# Editing a nanobody against a Roadblock/LAMTOR2 protein

The target is a Roadblock/LAMTOR2 domain-containing protein from Gammaproteobacteria.

Target sequence: MTEKTELVLKRKVVEGHLSHLLDSNDAVYAVLLSSIDGHAIANKAKGEFTDSKLAAMTSSCLALGEKIALEAKQNNCDFVIIQNEDGYLTLKRIGKKLVLSALANKSVNLGMLLSATRNTAESFQKEVGL

Starting nanobody, numbered sequentially along its chain: DVQLVESGGGLVQPGGSLRLSCAASGFTISTYGMGWFRQAPGKEREFIGAISGPSGSTYYAVSEKGRFTISRDNSKNTLYLQMNSLRPEDTAVYYCAASSSVKKIILEDSFGYWGQGTLVTVSS

Here is the predicted structure of the unmutated complex.
């Protein structure tokens, strides 16, 4: 009977997982946990980082990804990768409520970035019981 | 002036049940998130569960395994914690708290208003 309209997270747990992802590779410079409806929850970064617009934009991106996946008959969108001139972003859904984002410069090995993002999301999901 | 007052604590034998009350004044309990926490001697304060102000939806920490139930009576502006199958390790001071945040997903440290606590002792 657990309700899904409200979730209370421990800051220590959240920040521990974000720090682990941030430190997984020198090329990762920011990580963000946000709600699926576009609110920033916490971030860790190696410089200045404003997370509110990105949290909203990642929510919109995943919503569009879901629509594209449905149209392509590929079911749910699991992961979004945005490859840019100067870097990468990964967006990973955690359960029904959360999004984990990682930002890396282009020196990162993309496969390692995807694995680190996925592993962090799975570990976090298990620890908080999502 | 916001105030939360817990009551209903006491001594109970293992396997027993107890219902705690939290009387709120200075705000309408149904408009903000409410939660229960506990702190055993020598341990960090532990989140038990919460009830959403607007929807009345409940959320529980995984560790409680369905033994505890949160409810409220909006006409009395009172929050309740029903505790069943009590064990000696449930011995703690129990606190009710109100969140100042209106977000649906919040960090535990966003609870800004706290009661003084009520002691629950589970012992033979």
């Amino acid at each position: 009977m657990t309700e899904k309209t409200e979730l209370v997270l421990k800051r220590k747990v959240v920040e521990g997982h974000l720090s682990h992802l941030l430190d997984s590779n020198d090329a990762v410079y920011a990580v963000l946990l946000s709600s699926i409806d576009g609110h920033a929850i916490a971030n860790k970064a190696k410089g200045e980082f404003t997370d509110s617009k990105l949290a909203a934009m990642t929510s919109s991106c995943l919503a569009l990804g879901e629509k594209i996946a449905l149209e392509a008959k590929q079911n749910n969108c699991d992961f979004v990768i945005i490859q840019n001139e100067d870097g990468y972003l990964t967006l990973k859904r955690i359960g029904k409520k959360l999004v984990l984002s990682a930002l890396a410069n282009k020196s990162v090995n993309l496969g390692m970035l995807l694995s680190a993002t996925r592993n962090t999301a799975e570990s976090f999901q298990k620890e908080v019981g999502l | 002036d916001v105030q939360l007052v817990e009551s209903g604590g006491g001594l109970v034998q293992p396997g027993g049940s107890l219902r705690l009350s939290c009387a709120a004044s200075g705000f309408t309990i149904s408009t903000y998130g409410m939660g229960w926490f506990r702190q055993a001697p020598g341990k960090e304060r532990e989140f038990i569960g919460a009830i959403s102000g607007p929807s009345g939806s409940t959320y529980y920490a995984v560790s409680e395994k369905g033994r505890f139930t949160i409810s409220r009576d909006n006409s009395k502006n009172t929050l309740y914690l029903q505790m069943n199958s009590l064990r000696p390790e449930d011995t703690a001071v129990y606190y009710c708290a109100a969140s100042s945040s209106v977000k649906k997903i919040i960090l535990e440290d966003s609870f800004g208003y706290w009661g003084q606590g009520t002691l629950v002792t589970v012992s033979s």

All structures and effects on binding here are computed, and none is measured.

## The framework and CDR2

Q: Briefly, what does aspartate in place of the binder's Phe111 do to binding?

A: It greatly impairs predicted binding, so the starting design remains the baseline for comparison. Phe111, in the framework, rests against target Val8, whereas the variant has no reliable docking position. A small charged group is probably a poor cover for that hydrophobic side chain.

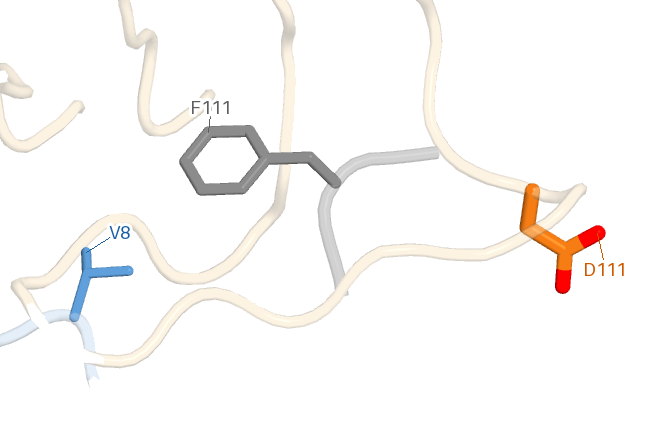
Aspartate (orange) in place of Phe111 (gray), laid onto the earlier pose, with target Val8 (blue). In every panel, a dashed line is a polar contact in that particular model; the text follows the consensus of the predictions, so the two can differ.

Q: How does valine in place of the binder's Tyr59 alter recognition?

A: Predicted recognition improves, and this variant becomes the baseline. The CDR2 tyrosine lies across target Glu6, Leu7 and Val8, while valine reaches only Glu6. New hydrogen bonds join binder Ser52 and Lys103 to target Thr5, and binder Lys104 to target Glu6. The smaller residue may let the chains settle closer.

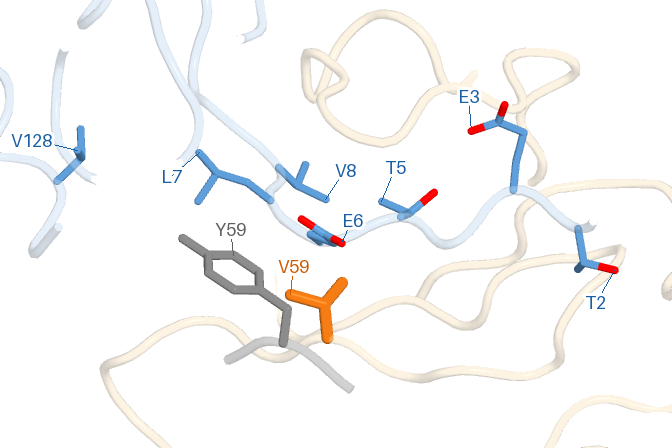
Valine in place of Tyr59, with target Thr5, Glu6, Leu7 and Val8.

## The CDR3 loop

Q: Can you tell me whether isoleucine in place of the binder's Lys104 benefits or damages the interface?

A: Binding is predicted to suffer badly, and the edit is dropped. Lys104 pairs its backbone with target Glu6 and Leu7 and leans on Glu6. With isoleucine, the model cannot place the binder confidently. A branched hydrophobic residue may fit this polar spot poorly.

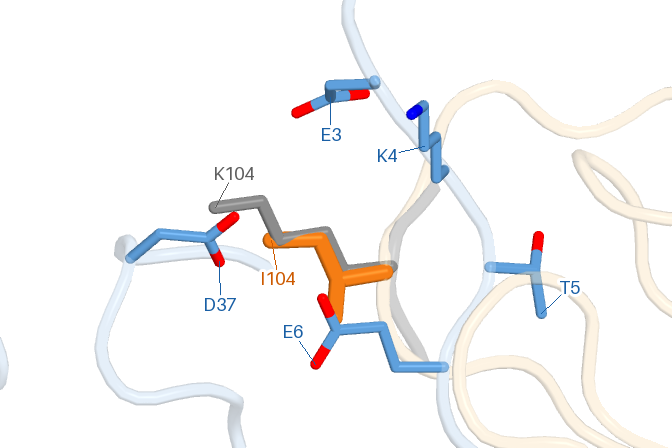
Isoleucine in place of Lys104, with target Glu3, Glu6 and Asp37.

Q: Rate tryptophan in place of the binder's Ile105: helps, hurts, or neutral?

A: It hurts predicted binding severely, so isoleucine stays. Ile105 nestles among target Leu7, Leu9, Ser35, Ile41, Lys97 and Leu98. Tryptophan yields no convincing complex, presumably because its rings are too large for this mostly hydrophobic pocket.

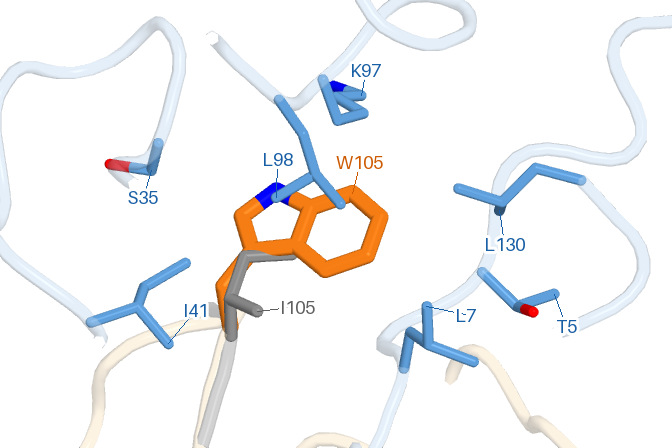
Tryptophan in place of Ile105, with target Leu7, Ser35, Ile41, Lys97 and Leu98.

Q: In short, how does asparagine in place of the binder's Lys103 affect binding?

A: It sharply impairs predicted binding and is discarded. Lys103 lies against target His39 and hydrogen bonds through its backbone to target Thr5. Asparagine leaves the docking uncertain, suggesting that the side chain's length or charge matters.

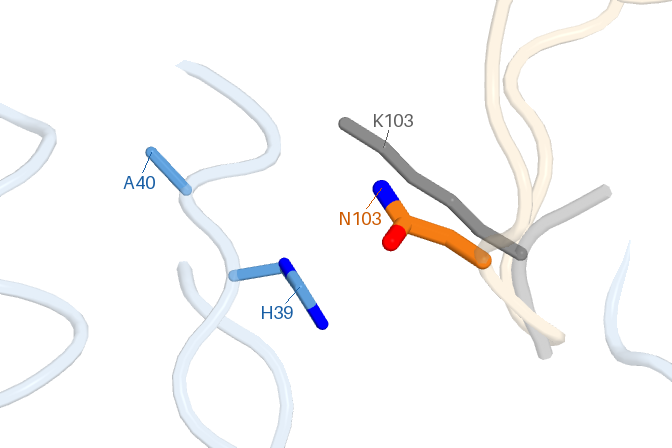
Asparagine in place of Lys103, with target His39 and Ala40.

Q: How does histidine in place of the binder's Lys104 alter recognition?

A: Modelled recognition worsens, and the baseline stands. Histidine keeps the backbone bonds to target Glu6 and Leu7, but trades packing against Glu6 for contact with target Glu3 and a hydrogen bond to target Asp37. These contacts do not clearly explain the decline.

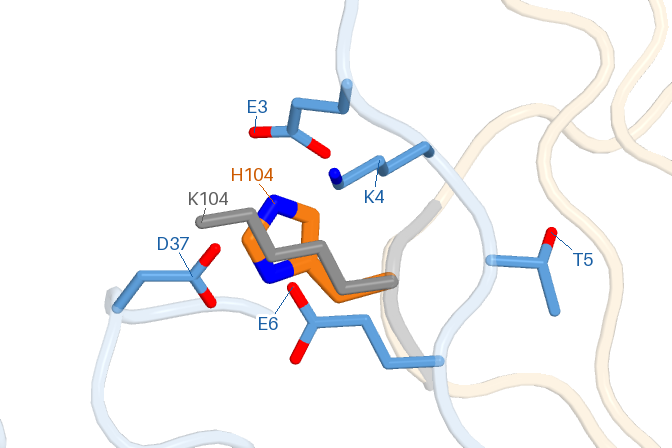
Histidine in place of Lys104, with target Glu3, Glu6 and Asp37.

## CDR2 and CDR1 beside the target's N-terminus

Q: Can you tell me whether arginine in place of the binder's Ser57 benefits or damages the interface?

A: Binding is expected to suffer greatly, so serine stays. Ser57, in CDR2, sits against target Lys4, and the arginine variant finds no dependable fit. Crowding and repulsion between positive charges are both plausible causes.

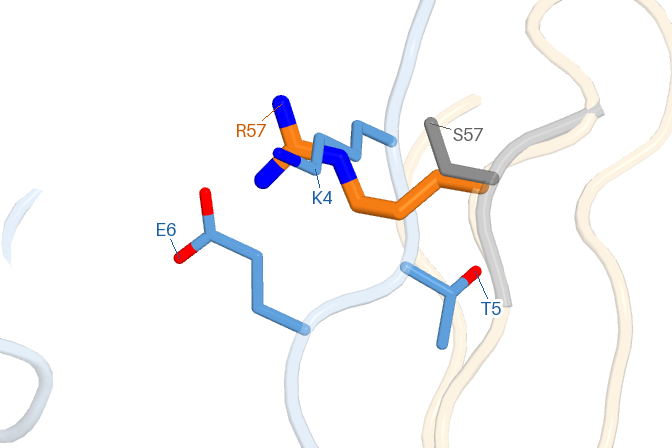
Arginine in place of Ser57, laid onto the earlier pose, with target Lys4, Thr5 and Glu6.

Q: Rate valine in place of the binder's Gly33: helps, hurts, or neutral?

A: It helps predicted binding greatly and joins the baseline. Gly33, in CDR1, has no consistent contact. Valine only grazes target Thr5, which binder Val59 now meets too. So little new contact hardly explains the size of the gain, though valine may fill a gap or stiffen the loop.

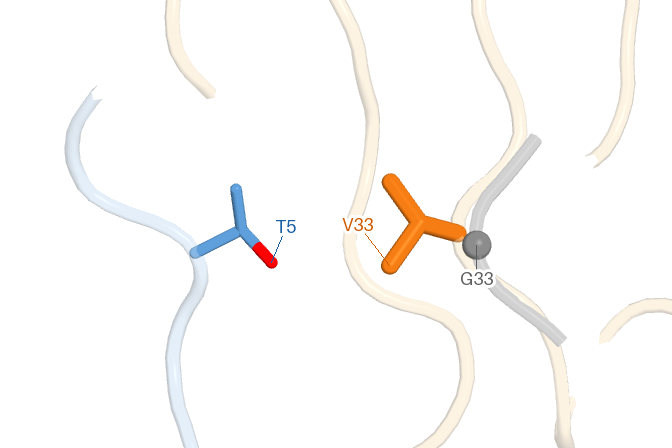
Valine in place of Gly33, with target Thr5.

## CDR3 along the target's N-terminal segment

Q: Briefly, what does arginine in place of the binder's Lys103 do to binding?

A: It has essentially no predicted effect, and lysine stays. Arginine preserves the backbone hydrogen bond to target Thr5 and touches target His39, as lysine does in some baselines. Together with the asparagine step, this suggests a preference for a long, positive side chain.

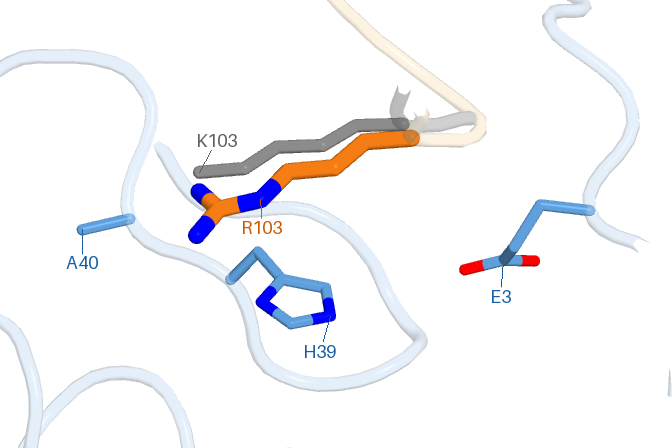
Arginine in place of Lys103, with target Glu3, His39 and Ala40.

Q: How does proline in place of the binder's Lys104 alter recognition?

A: Predicted recognition is about unchanged, and the edit is not adopted. Backbone bonding to target Glu6 and Leu7 persists. Packing against Glu6 goes, while binder Val33 and Val102 settle against target Thr5 and Glu3, respectively. Lysine's charge thus seems dispensable, and proline may support the local backbone shape better than isoleucine or histidine.

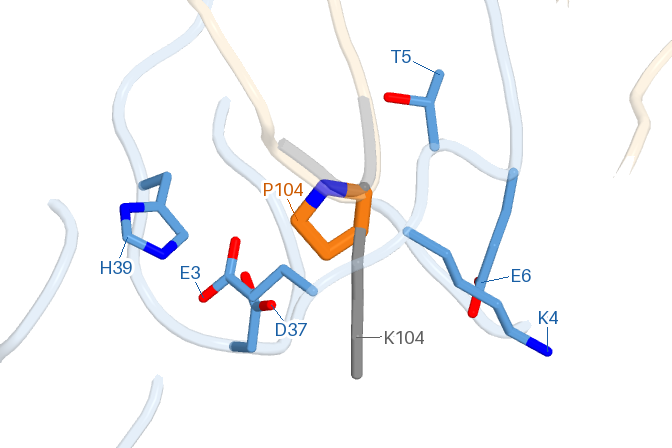
Proline in place of Lys104, with target Glu3, Thr5, Glu6 and Asp37.

Q: Can you tell me whether aspartate in place of the binder's Ile105 benefits or damages the interface?

A: Predicted binding suffers heavily, so the baseline holds. Isoleucine fills the pocket of target Leu7, Leu9, Ile41, Lys97 and Leu98, while aspartate gives no trustworthy arrangement. Burying a charge is probably costly, and the tryptophan step suggests that size matters too.

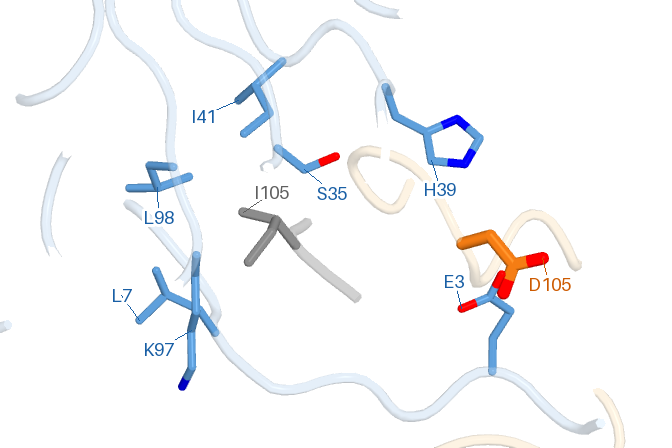
Aspartate in place of Ile105, laid onto the earlier pose, with target Leu7, Ile41, Lys97 and Leu98.

Q: Rate lysine in place of the binder's Val102: helps, hurts, or neutral?

A: It helps predicted binding and enters the baseline. Either residue merely brushes target Glu3. Binder Val33 takes over from Val59 against target Thr5, and binder Pro54 and Ser55 lose touch with target Thr2. Attraction to the acidic Glu3 may contribute, although no salt bridge appears.

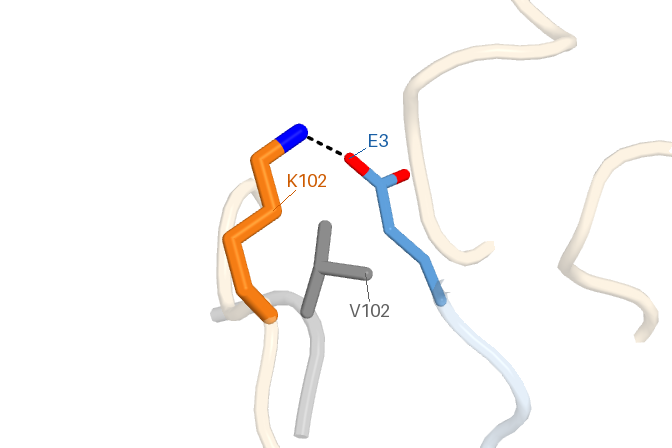
Lysine in place of Val102, with target Glu3.

## Contacts across CDR1, CDR3 and CDR2

Q: In short, how does arginine in place of the binder's Thr31 affect binding?

A: It makes little predicted difference and is not kept. Thr31, in CDR1, has no lasting contact, while arginine adds a hydrogen bond from its backbone to target Thr2. A bond so near the chain's end may be worth little.

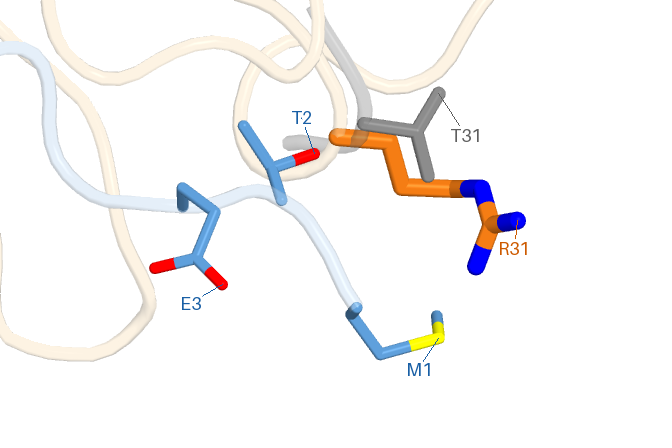
Arginine in place of Thr31, with target Met1, Thr2 and Glu3.

Q: How does asparagine in place of the binder's Glu108 alter recognition?

A: Modelled recognition is much the same, and glutamate stays. Both residues pair this part of the CDR3 backbone with target Leu9 and touch target Lys10. Asparagine gives up the Lys10 salt bridge and contact with target Val8, but hydrogen bonds to the backbone of target Arg11, which may compensate.

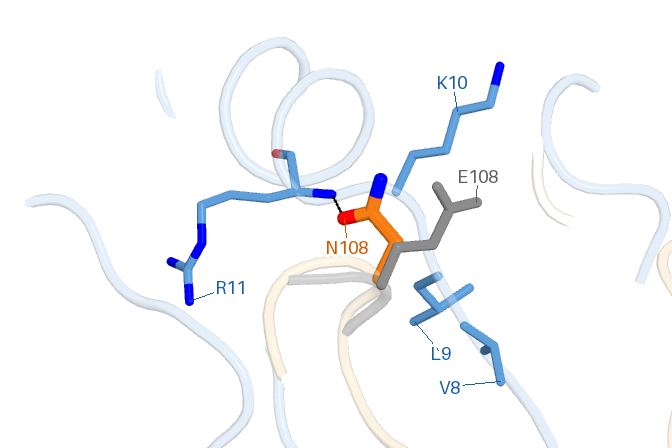
Asparagine in place of Glu108, with target Val8, Leu9, Lys10 and Arg11.

Q: Can you tell me whether valine in place of the binder's Ile106 benefits or damages the interface?

A: Binding is predicted to suffer greatly, and the edit is dropped. Valine keeps this CDR3 position's backbone bonds to target Leu7 and Leu9 and its contact with Val8, but no longer reaches Thr5. The binder shifts: its Phe111 meets target Val8, its Val33 and Ser52 lose target Thr5, and its Ser57 loses target Lys4. Isoleucine's extra carbon may hold that segment against the other loops.

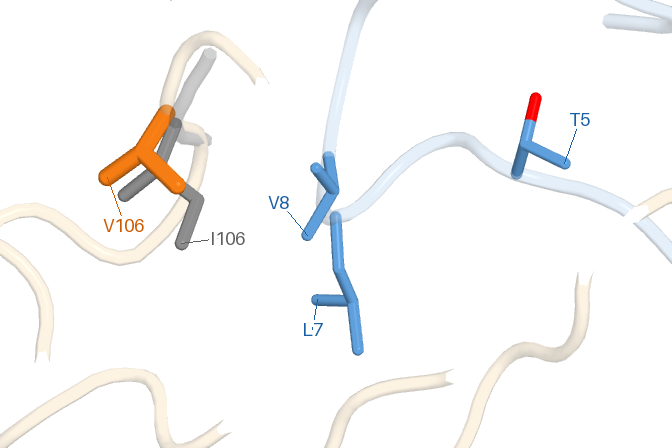
Valine in place of Ile106, with target Thr5, Leu7 and Val8.

Q: Rate methionine in place of the binder's Ser52: helps, hurts, or neutral?

A: It hurts predicted binding, so serine stays. Ser52, in CDR2, hydrogen bonds to the backbone of target Thr5. Methionine makes no stable contact, and binder Val33 also loses Thr5. The missing hydroxyl and added bulk are likely causes.

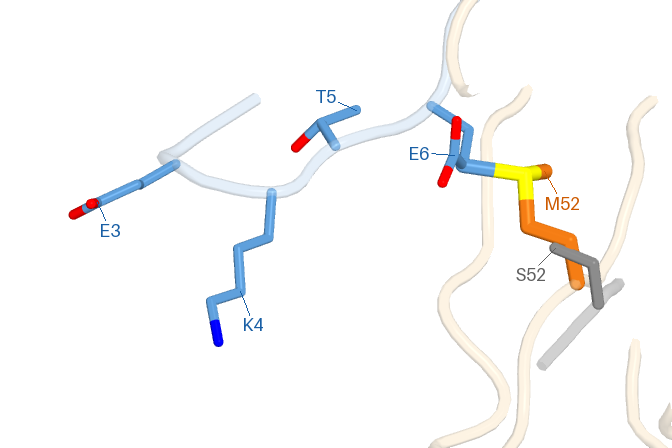
Methionine in place of Ser52, with target Glu3, Lys4, Thr5 and Glu6.

## The whole interface

The best design has valine in place of Gly33, valine in place of Tyr59 and lysine in place of Val102. Its interface is modelled with confidence, and its predicted binding is far better than the starting design's.

Final sequence: DVQLVESGGGLVQPGGSLRLSCAASGFTISTYVMGWFRQAPGKEREFIGAISGPSGSTVYAVSEKGRFTISRDNSKNTLYLQMNSLRPEDTAVYYCAASSSKKKIILEDSFGYWGQGTLVTVSS

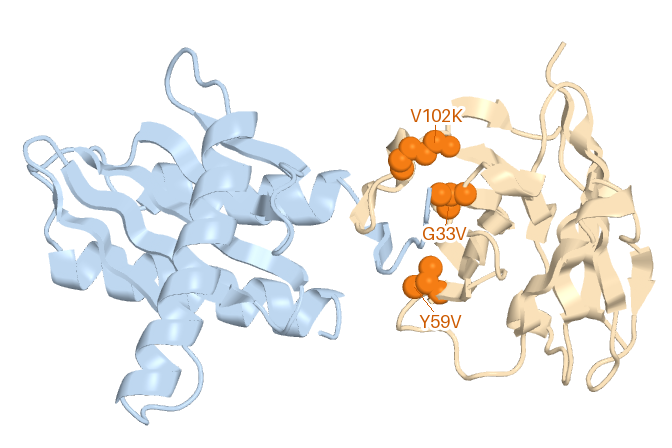
The final complex, with the target pale blue, the binder pale orange and side chains that differ from the start as orange spheres.

The predictions favor a CDR3 whose backbone pairs with target Glu6, Leu7 and Leu9. Binder Ile105 supplies a medium-sized hydrophobic side chain for the pocket, and binder Ile106 spans target Thr5 and Val8. Binder Leu107 adds packing and Asp109 forms a salt bridge with target Arg11, though no step tests either.

Elsewhere on the binder, they favor valines at 33 and 59, lysine at 102, a long positive residue at 103, and small serines at 52 and 57. Position 104 accepts lysine or proline, and 108 accepts glutamate or asparagine.

They argue against a large ring or negative charge at 105, shorter residues at 103 or 106, isoleucine or histidine at 104, methionine at 52, arginine at 57 and aspartate at 111.